Biochemist: The site has a prominent tryptophan, a few residues from a tyrosine and a proline. It belongs to an HNH nuclease domain-containing protein from the PVC group, and the partner is a 75-residue minibinder.

Target: MYKHVLLDFQERKCFYCHDVLRGGIDVDHFIAWSRYPTDLGHNFVLAHPRCNNAKSDYLAAEQHLHKWAERNRLRSAELAERLRDANLPHENAASIRITEWAYEQVEKAHGQVWISDAEFQHLGVRWRELLVA

Starting binder: RLGELFDRFPPFLRRLARGNSPVARRYRQRISQLSLEYIRALDAASPADVPAVRRRYERRFEAVKDEYLEAARRE

In silico complex, binder last:
Amino acid sequence: MYKHVLLDFQERKCFYCHDVLRGGIDVDHFIAWSRYPTDLGHNFVLAHPRCNNAKSDYLAAEQHLHKWAERNRLRSAELAERLRDANLPHENAASIRITEWAYEQVEKAHGQVWISDAEFQHLGVRWRELLVA
Amino acid sequence: RLGELFDRFPPFLRRLARGNSPVARRYRQRISQLSLEYIRALDAASPADVPAVRRRYERRFEAVKDEYLEAARRE
């Protein structure tokens, strides 16, 4: 189950706001299913329902993208092993390619990305560096 | 390239993502599995074969969409 694996990786804190996860916990698609219909483990994070609802199907701002990319890059083997042991589907490379595609679409549209609550910012021009570095 | 297939289906995907019925849940699972197969097929394909893989999966996704719409109408 994704929740148990991700709780350990997030030290039982919300992916977006970093406050402790106590009661309700959402397993959230980092790239919304409605943007790309996949349930790969590398695309999941844990968040408060409030944060998840506020983010909706928007793309997350660069600070969130950076954390997501670092988790998947720096702890790639550990995360893959935990997901495999839990019998959860996962493909890190595919998850990165899907994320890159989604951010390209927002870049082309000159769109905004979600920071927190009702705060948004325009997608910067250097977001690709966060996925490869 | 990878996401070109899903540029054509946004309203359908939004509808399916929000569905709460057993039919909606079943077809979310089918679409999720098909998208994983698509990614794997693209990864295995030579550059010359990519257009054929894309066309094959376009047809498969259209068929699943049509099946869902029919099943949801009867529900």

Structural biologist: That is the target's Trp33, on a helix leading into the loop with Tyr36 and Pro37. All structures and outcomes here are computed, with each effect inferred by comparing predicted interfaces, and none is measured.

Biochemist: Take L2F/D7L. Binder Leu2, in a loop, lies against the target's Tyr36, Arg97 and Ile98, while Asp7 on the first helix grazes target Trp101 and Gln105. Is the mutant tighter or looser?

Structural biologist: Predicted tighter, so it becomes the baseline. Phe2 keeps those neighbours and adds a backbone hydrogen bond to Tyr36, and Leu7 rests on Trp101. Both plausibly bury more nonpolar surface, though I can't divide the credit.

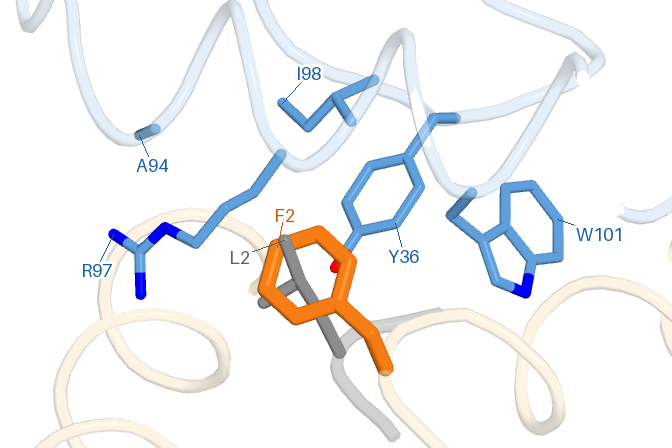
L2F beside target Tyr36, Arg97, Ile98 and Trp101, with the old side chain gray, the new one orange and target residues blue. In every panel, a dashed line is a polar contact in that particular model; the text counts only contacts that most of the models share.

Biochemist: S32Y/R40Y, on the binder's second helix? Ser32 hydrogen-bonds to target Trp33 and Asp39, and Arg40 forms a salt bridge with target Glu91.

Structural biologist: Predicted to weaken binding greatly. The mutant has no reliable placement on the target, so I can't describe new contacts. A bulky ring may not fit the serine's space, and tyrosine lacks the arginine's charge.

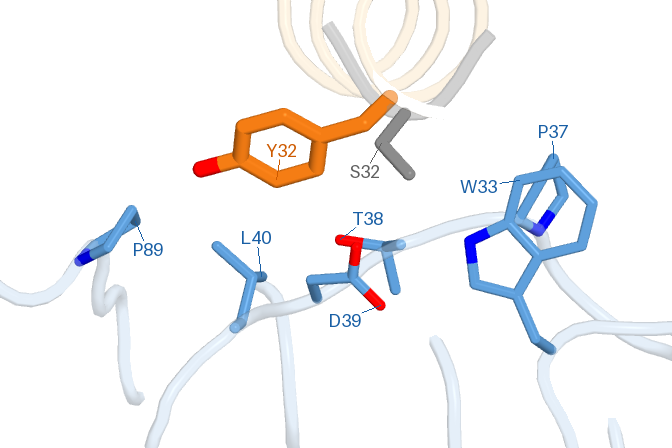
S32Y with target Trp33, Pro37 and Asp39.

Biochemist: F2L/D43W returns binder position 2 to leucine and replaces Asp43, which pairs with target Arg97. Does that favour binding?

Structural biologist: The prediction disfavours it. Leu2 keeps the same partners, and Trp43 lies against the target's Glu91, Ala93, Ala94 and Arg97. That extra surface may not repay losing both a salt bridge and the phenylalanine ring.

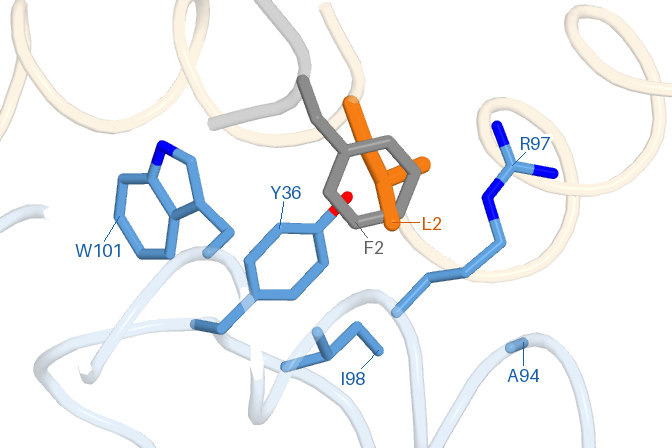
F2L with target Tyr36, Arg97, Ile98 and Trp101.

Biochemist: How do you rate F2L/R28K? Binder Phe2 sits against target Tyr36, Arg97 and Ile98, and Arg28 against target Trp33.

Structural biologist: A worse binder, as modelled. Lys28 still reaches Trp33, while Leu2 loses the backbone hydrogen bond to Tyr36. I suspect position 2, but this pair can't establish that.

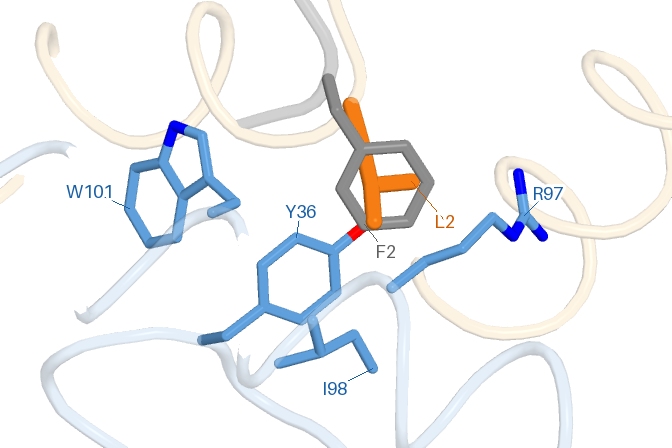
F2L among target Tyr36, Arg97, Ile98 and Trp101.

Biochemist: Binder Leu13, on the first helix, meets target Trp33, Ser34 and Pro37. Is L13F enhancing, neutral or detrimental?

Structural biologist: Detrimental in the prediction. Phe13 touches the same residues, so the contacts don't explain it. Perhaps a broad, flat ring fits this spot less well than leucine.

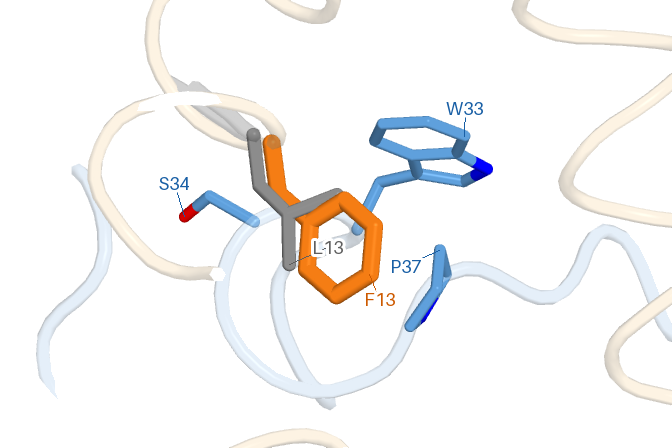
L13F with target Trp33, Ser34 and Pro37.

Biochemist: In F6T/R40Y, binder Phe6 starts out covering target Tyr36 and Pro37, and Arg40 pairing with target Glu91. Tighter or looser?

Structural biologist: Looser, by prediction. Thr6 keeps Tyr36 but loses Pro37, and Tyr40 only brushes target His90 and Glu91. Either the reduced nonpolar cover or the missing salt bridge could be responsible.

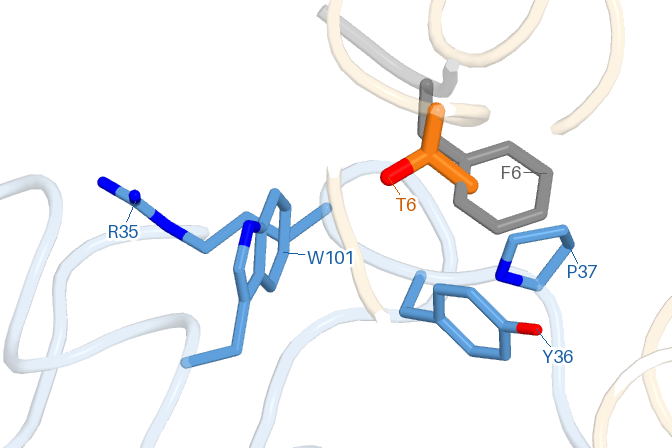
F6T with target Arg35, Tyr36, Pro37 and Trp101.

Biochemist: Does F2M/S35A strengthen or weaken binding? It replaces the binder's ring beside target Tyr36, and the serine that hydrogen-bonds to the backbone of target Pro37.

Structural biologist: Neither; predicted binding stays about the same, and the baseline stands. Met2 holds Tyr36 and Arg97 but loses Ile98. Ala35 still touches Pro37, and binder Ser32 takes up a hydrogen bond to that backbone, which may compensate.

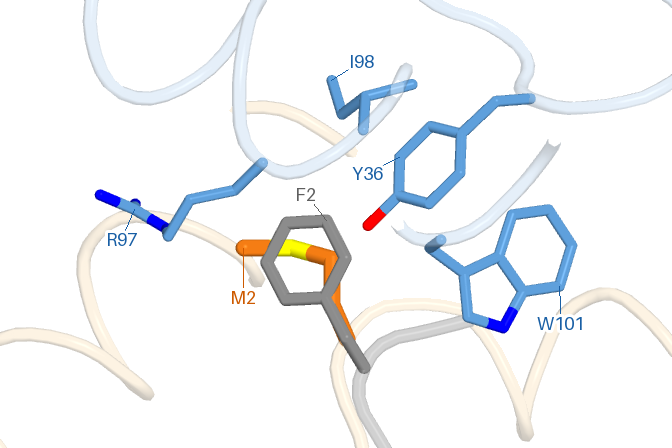
F2M with target Tyr36, Arg97 and Ile98.

Biochemist: F2L/I31F pairs the leucine edit with a change at binder Ile31, which contacts target Trp33 and Pro37. Is that favourable?

Structural biologist: Unfavourable, the model suggests. Phe31 keeps only Trp33, Leu2 loses its backbone hydrogen bond, and binder Asp43 ends up near the like-charged target Glu91. The larger residue at 31 may shift the fit, though it isn't isolated here.

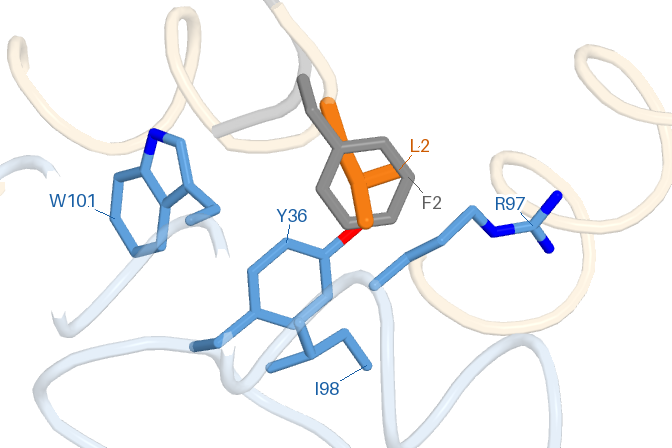
F2L against target Tyr36, Arg97 and Ile98.

Biochemist: And F2W/L13H? That changes the binder's ring by target Tyr36 and its leucine by target Trp33, Ser34 and Pro37.

Structural biologist: A far worse binder, as computed. Trp2 retains its neighbours without the backbone hydrogen bond, and His13 loses Trp33. A polar ring probably suits that largely nonpolar patch poorly, and the bulk of Trp2 could contribute.

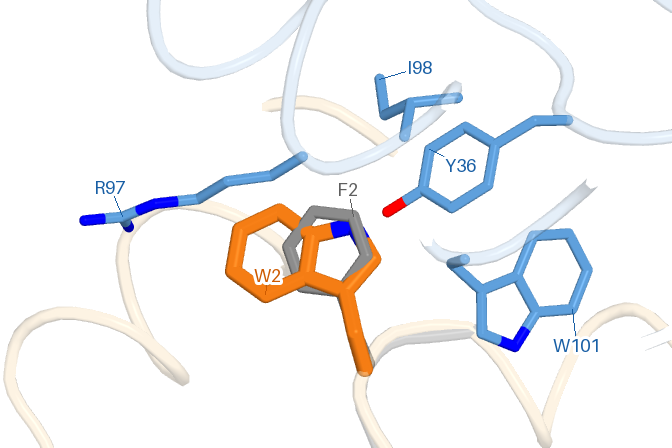
F2W with target Tyr36, Arg97, Ile98 and Trp101.

Biochemist: F2L/L13S alters the same two binder positions, this time with smaller side chains. How would you classify it?

Structural biologist: Strongly detrimental to predicted affinity. Ser13 makes no lasting contact, and Leu2 keeps only target Arg97. Binder Leu7 and Leu16 lose their target tryptophans, while binder Phe12 moves onto target Trp33 and Pro37. The interface seems to rearrange without its leucine anchor.

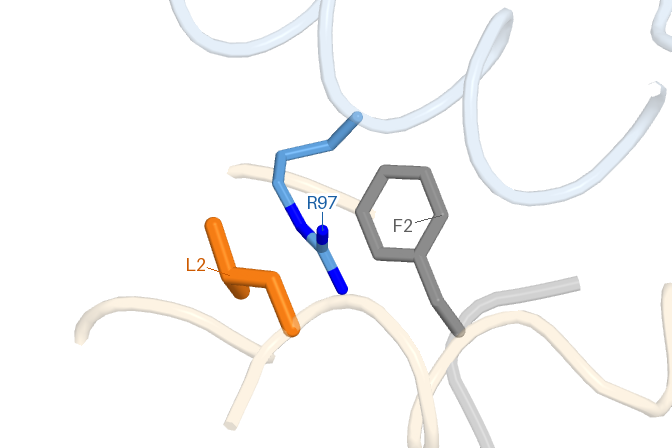
F2L near target Arg97, with the old binder overlaid on the new pose.

Biochemist: Binder Pro10, in the first helix, has no consistent contact with the target. Is P10R tighter or looser?

Structural biologist: Tighter in the model, and it becomes the baseline. Arg10 forms a salt bridge with target Asp57, hydrogen-bonds to the backbone of target Ser34 and lies along target Arg35. Binder Arg14 also reaches Ser34. These gains apparently outweigh the like charge of Arg35 and the loss of Phe2's backbone hydrogen bond.

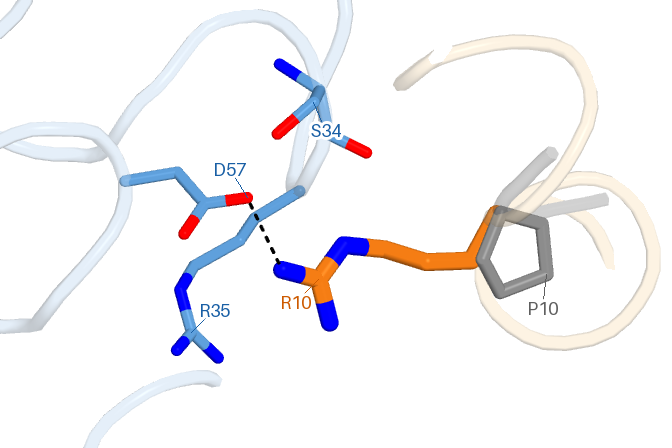
P10R with target Ser34, Arg35 and Asp57.

Biochemist: What does L13A/I39V do? It trims the binder's leucine at target Trp33, Ser34 and Pro37, and its isoleucine at target Tyr36.

Structural biologist: It is predicted to weaken binding. Val39 keeps Tyr36, but Ala13 no longer reaches Pro37, and binder Arg10 loses its hydrogen bond to Ser34. Alanine probably underfills the space, although the valine may share the cost.

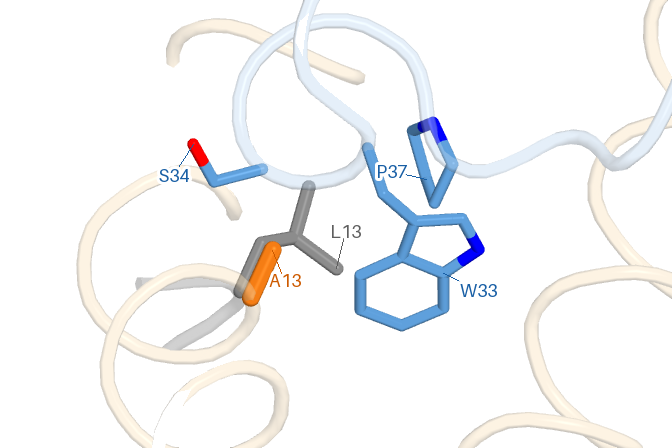
L13A with target Trp33, Ser34 and Pro37.

Biochemist: Does F6W/R14K favour binding? Binder Phe6 covers target Tyr36 and Pro37, and Arg14 now touches target Ser34 and pairs with Asp57.

Structural biologist: Neither way, the prediction suggests, so the baseline stays. Trp6 keeps both partners and adds a hydrogen bond to Tyr36, while Lys14 keeps Ser34 but loses the salt bridge. The gain and loss may cancel.

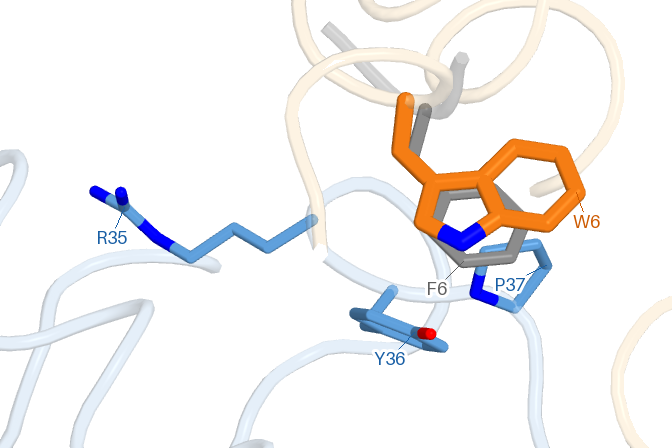
F6W with target Arg35, Tyr36 and Pro37.

Biochemist: Consider F2Y/I39H. Binder Phe2 currently contacts target Tyr36, Arg97, Ile98 and Trp101, and binder Ile39 contacts Tyr36. Better, worse or equivalent?

Structural biologist: Equivalent, as predicted, and not carried forward. Tyr2 only skims Tyr36, while His39 hydrogen-bonds to it. That bond might offset the lost packing, but neither edit appears alone.

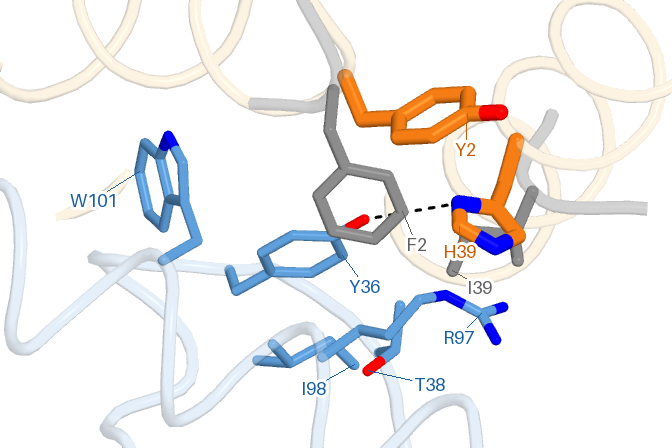
F2Y and I39H with target Tyr36, Thr38, Arg97, Ile98 and Trp101.

Biochemist: R1E/Q29R changes the binder's first residue and one on its second helix, neither in regular contact with the target. What is the effect?

Structural biologist: Predicted to be enhancing, so this is now the baseline. Neither new side chain makes a steady contact, though binder Phe2 regains its backbone hydrogen bond to target Tyr36. The cause is unclear. Arg1 lay near target Lys108 in an earlier baseline, so reversing its charge might help indirectly.

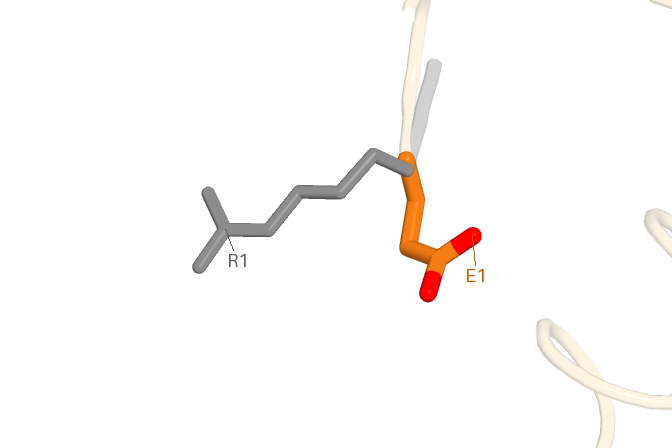
R1E, with no target residue close enough to be drawn.

Biochemist: F6L/L13I keeps both binder positions hydrophobic. Phe6 meets target Tyr36 and Pro37, and Leu13 meets target Trp33, Ser34 and Pro37. Tighter or looser?

Structural biologist: Much looser, the model says. Both replacements keep their partners, but binder Arg10 loses target Arg35 and Asp57, and binder Arg14 loses Ser34. Altered side-chain shapes may reseat the first helix and draw those arginines away.

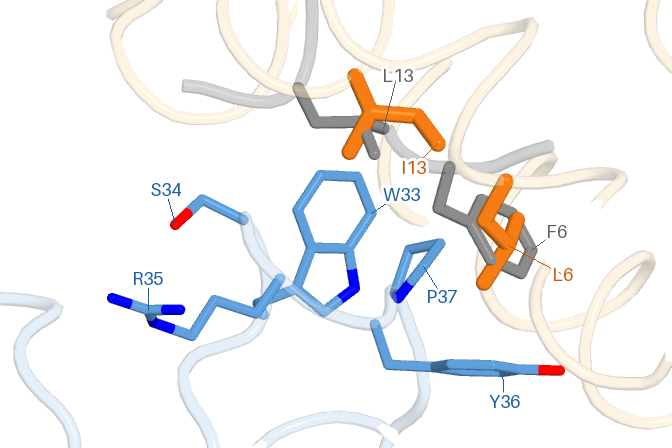
L13I and F6L with target Trp33, Ser34, Tyr36 and Pro37.

Biochemist: What about R28K alone, where the binder's arginine lies against target Trp33?

Structural biologist: Predicted binding stays about the same, and the baseline keeps Arg28. Lysine also lies against the ring, so either long, positive side chain seems to serve. That points toward F2L as the cost in F2L/R28K, although the baseline differed then.

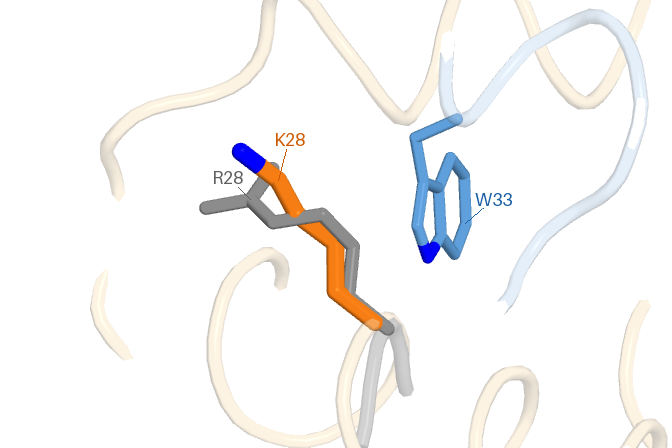
R28K with target Trp33.

Biochemist: Does F2L/R10V favour binding? Binder Phe2 spans target Tyr36, Arg97, Ile98 and Trp101, and Arg10 engages target Ser34, Arg35 and Asp57.

Structural biologist: It is disfavoured in the prediction. Leu2 loses Trp101, and Val10 just grazes Ser34. Valine is short and uncharged, so it can't reproduce arginine's polar contacts, and both losses probably matter.

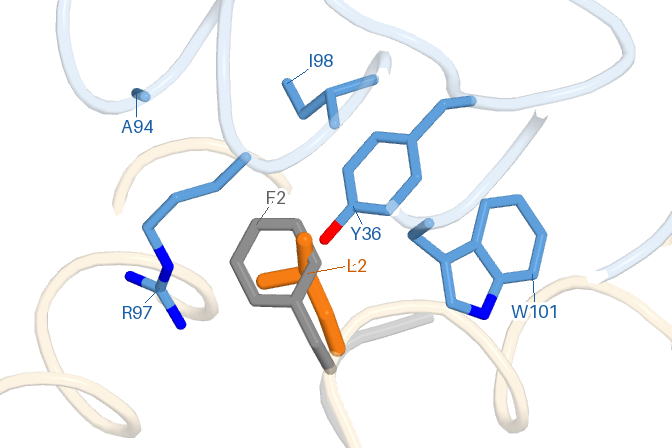
F2L beside target Tyr36, Arg97, Ile98 and Trp101.

Biochemist: Which design comes out best overall?

Structural biologist: The one carrying R1E/L2F/D7L/P10R/Q29R. It is predicted to bind far better than the start, with a confidently modelled interface.

Final binder: EFGELFLRFRPFLRRLARGNSPVARRYRRRISQLSLEYIRALDAASPADVPAVRRRYERRFEAVKDEYLEAARRE

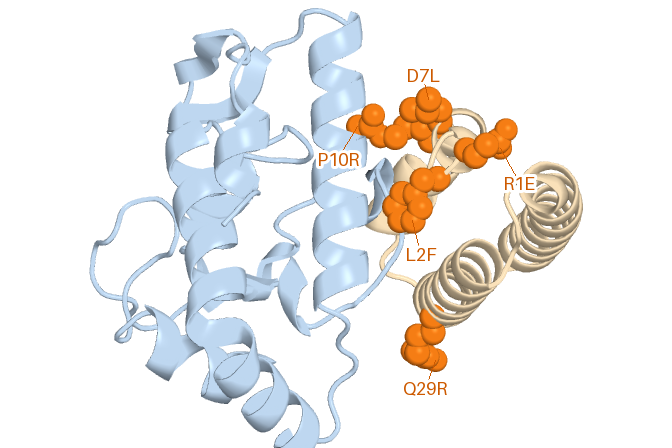
The final complex, with the target pale blue, the binder pale orange and side chains that differ from the start as orange spheres.

Biochemist: So what does this target want from a binder?

Structural biologist: The predictions favour a closely fitted nonpolar surface around the target's Trp33, Tyr36 and Pro37. Binder Leu13 looks the most demanding: every mutant replacing it fares worse, though only phenylalanine appears alone. Leu16, Ala17, Ile31 and a long, positive residue at 28 complete the binder's cover of Trp33. Position 6 seems to want an aromatic ring. Phe2 and Leu7 extend the binder's cover to target Trp101, and phenylalanine looks preferable to leucine at 2, although methionine and tyrosine hold level in paired edits.

Around that core, the predictions favour binder arginines at 10 and 14 facing target Asp57, with Arg10 the best supported. They also favour keeping the binder's small, hydrogen-bonding Ser32 and its salt bridges from Arg40 to target Glu91 and Asp43 to target Arg97, though that evidence comes from paired edits. They argue against resizing Leu13 or making it polar, shrinking Phe6, and trading those polar contacts for bulky rings.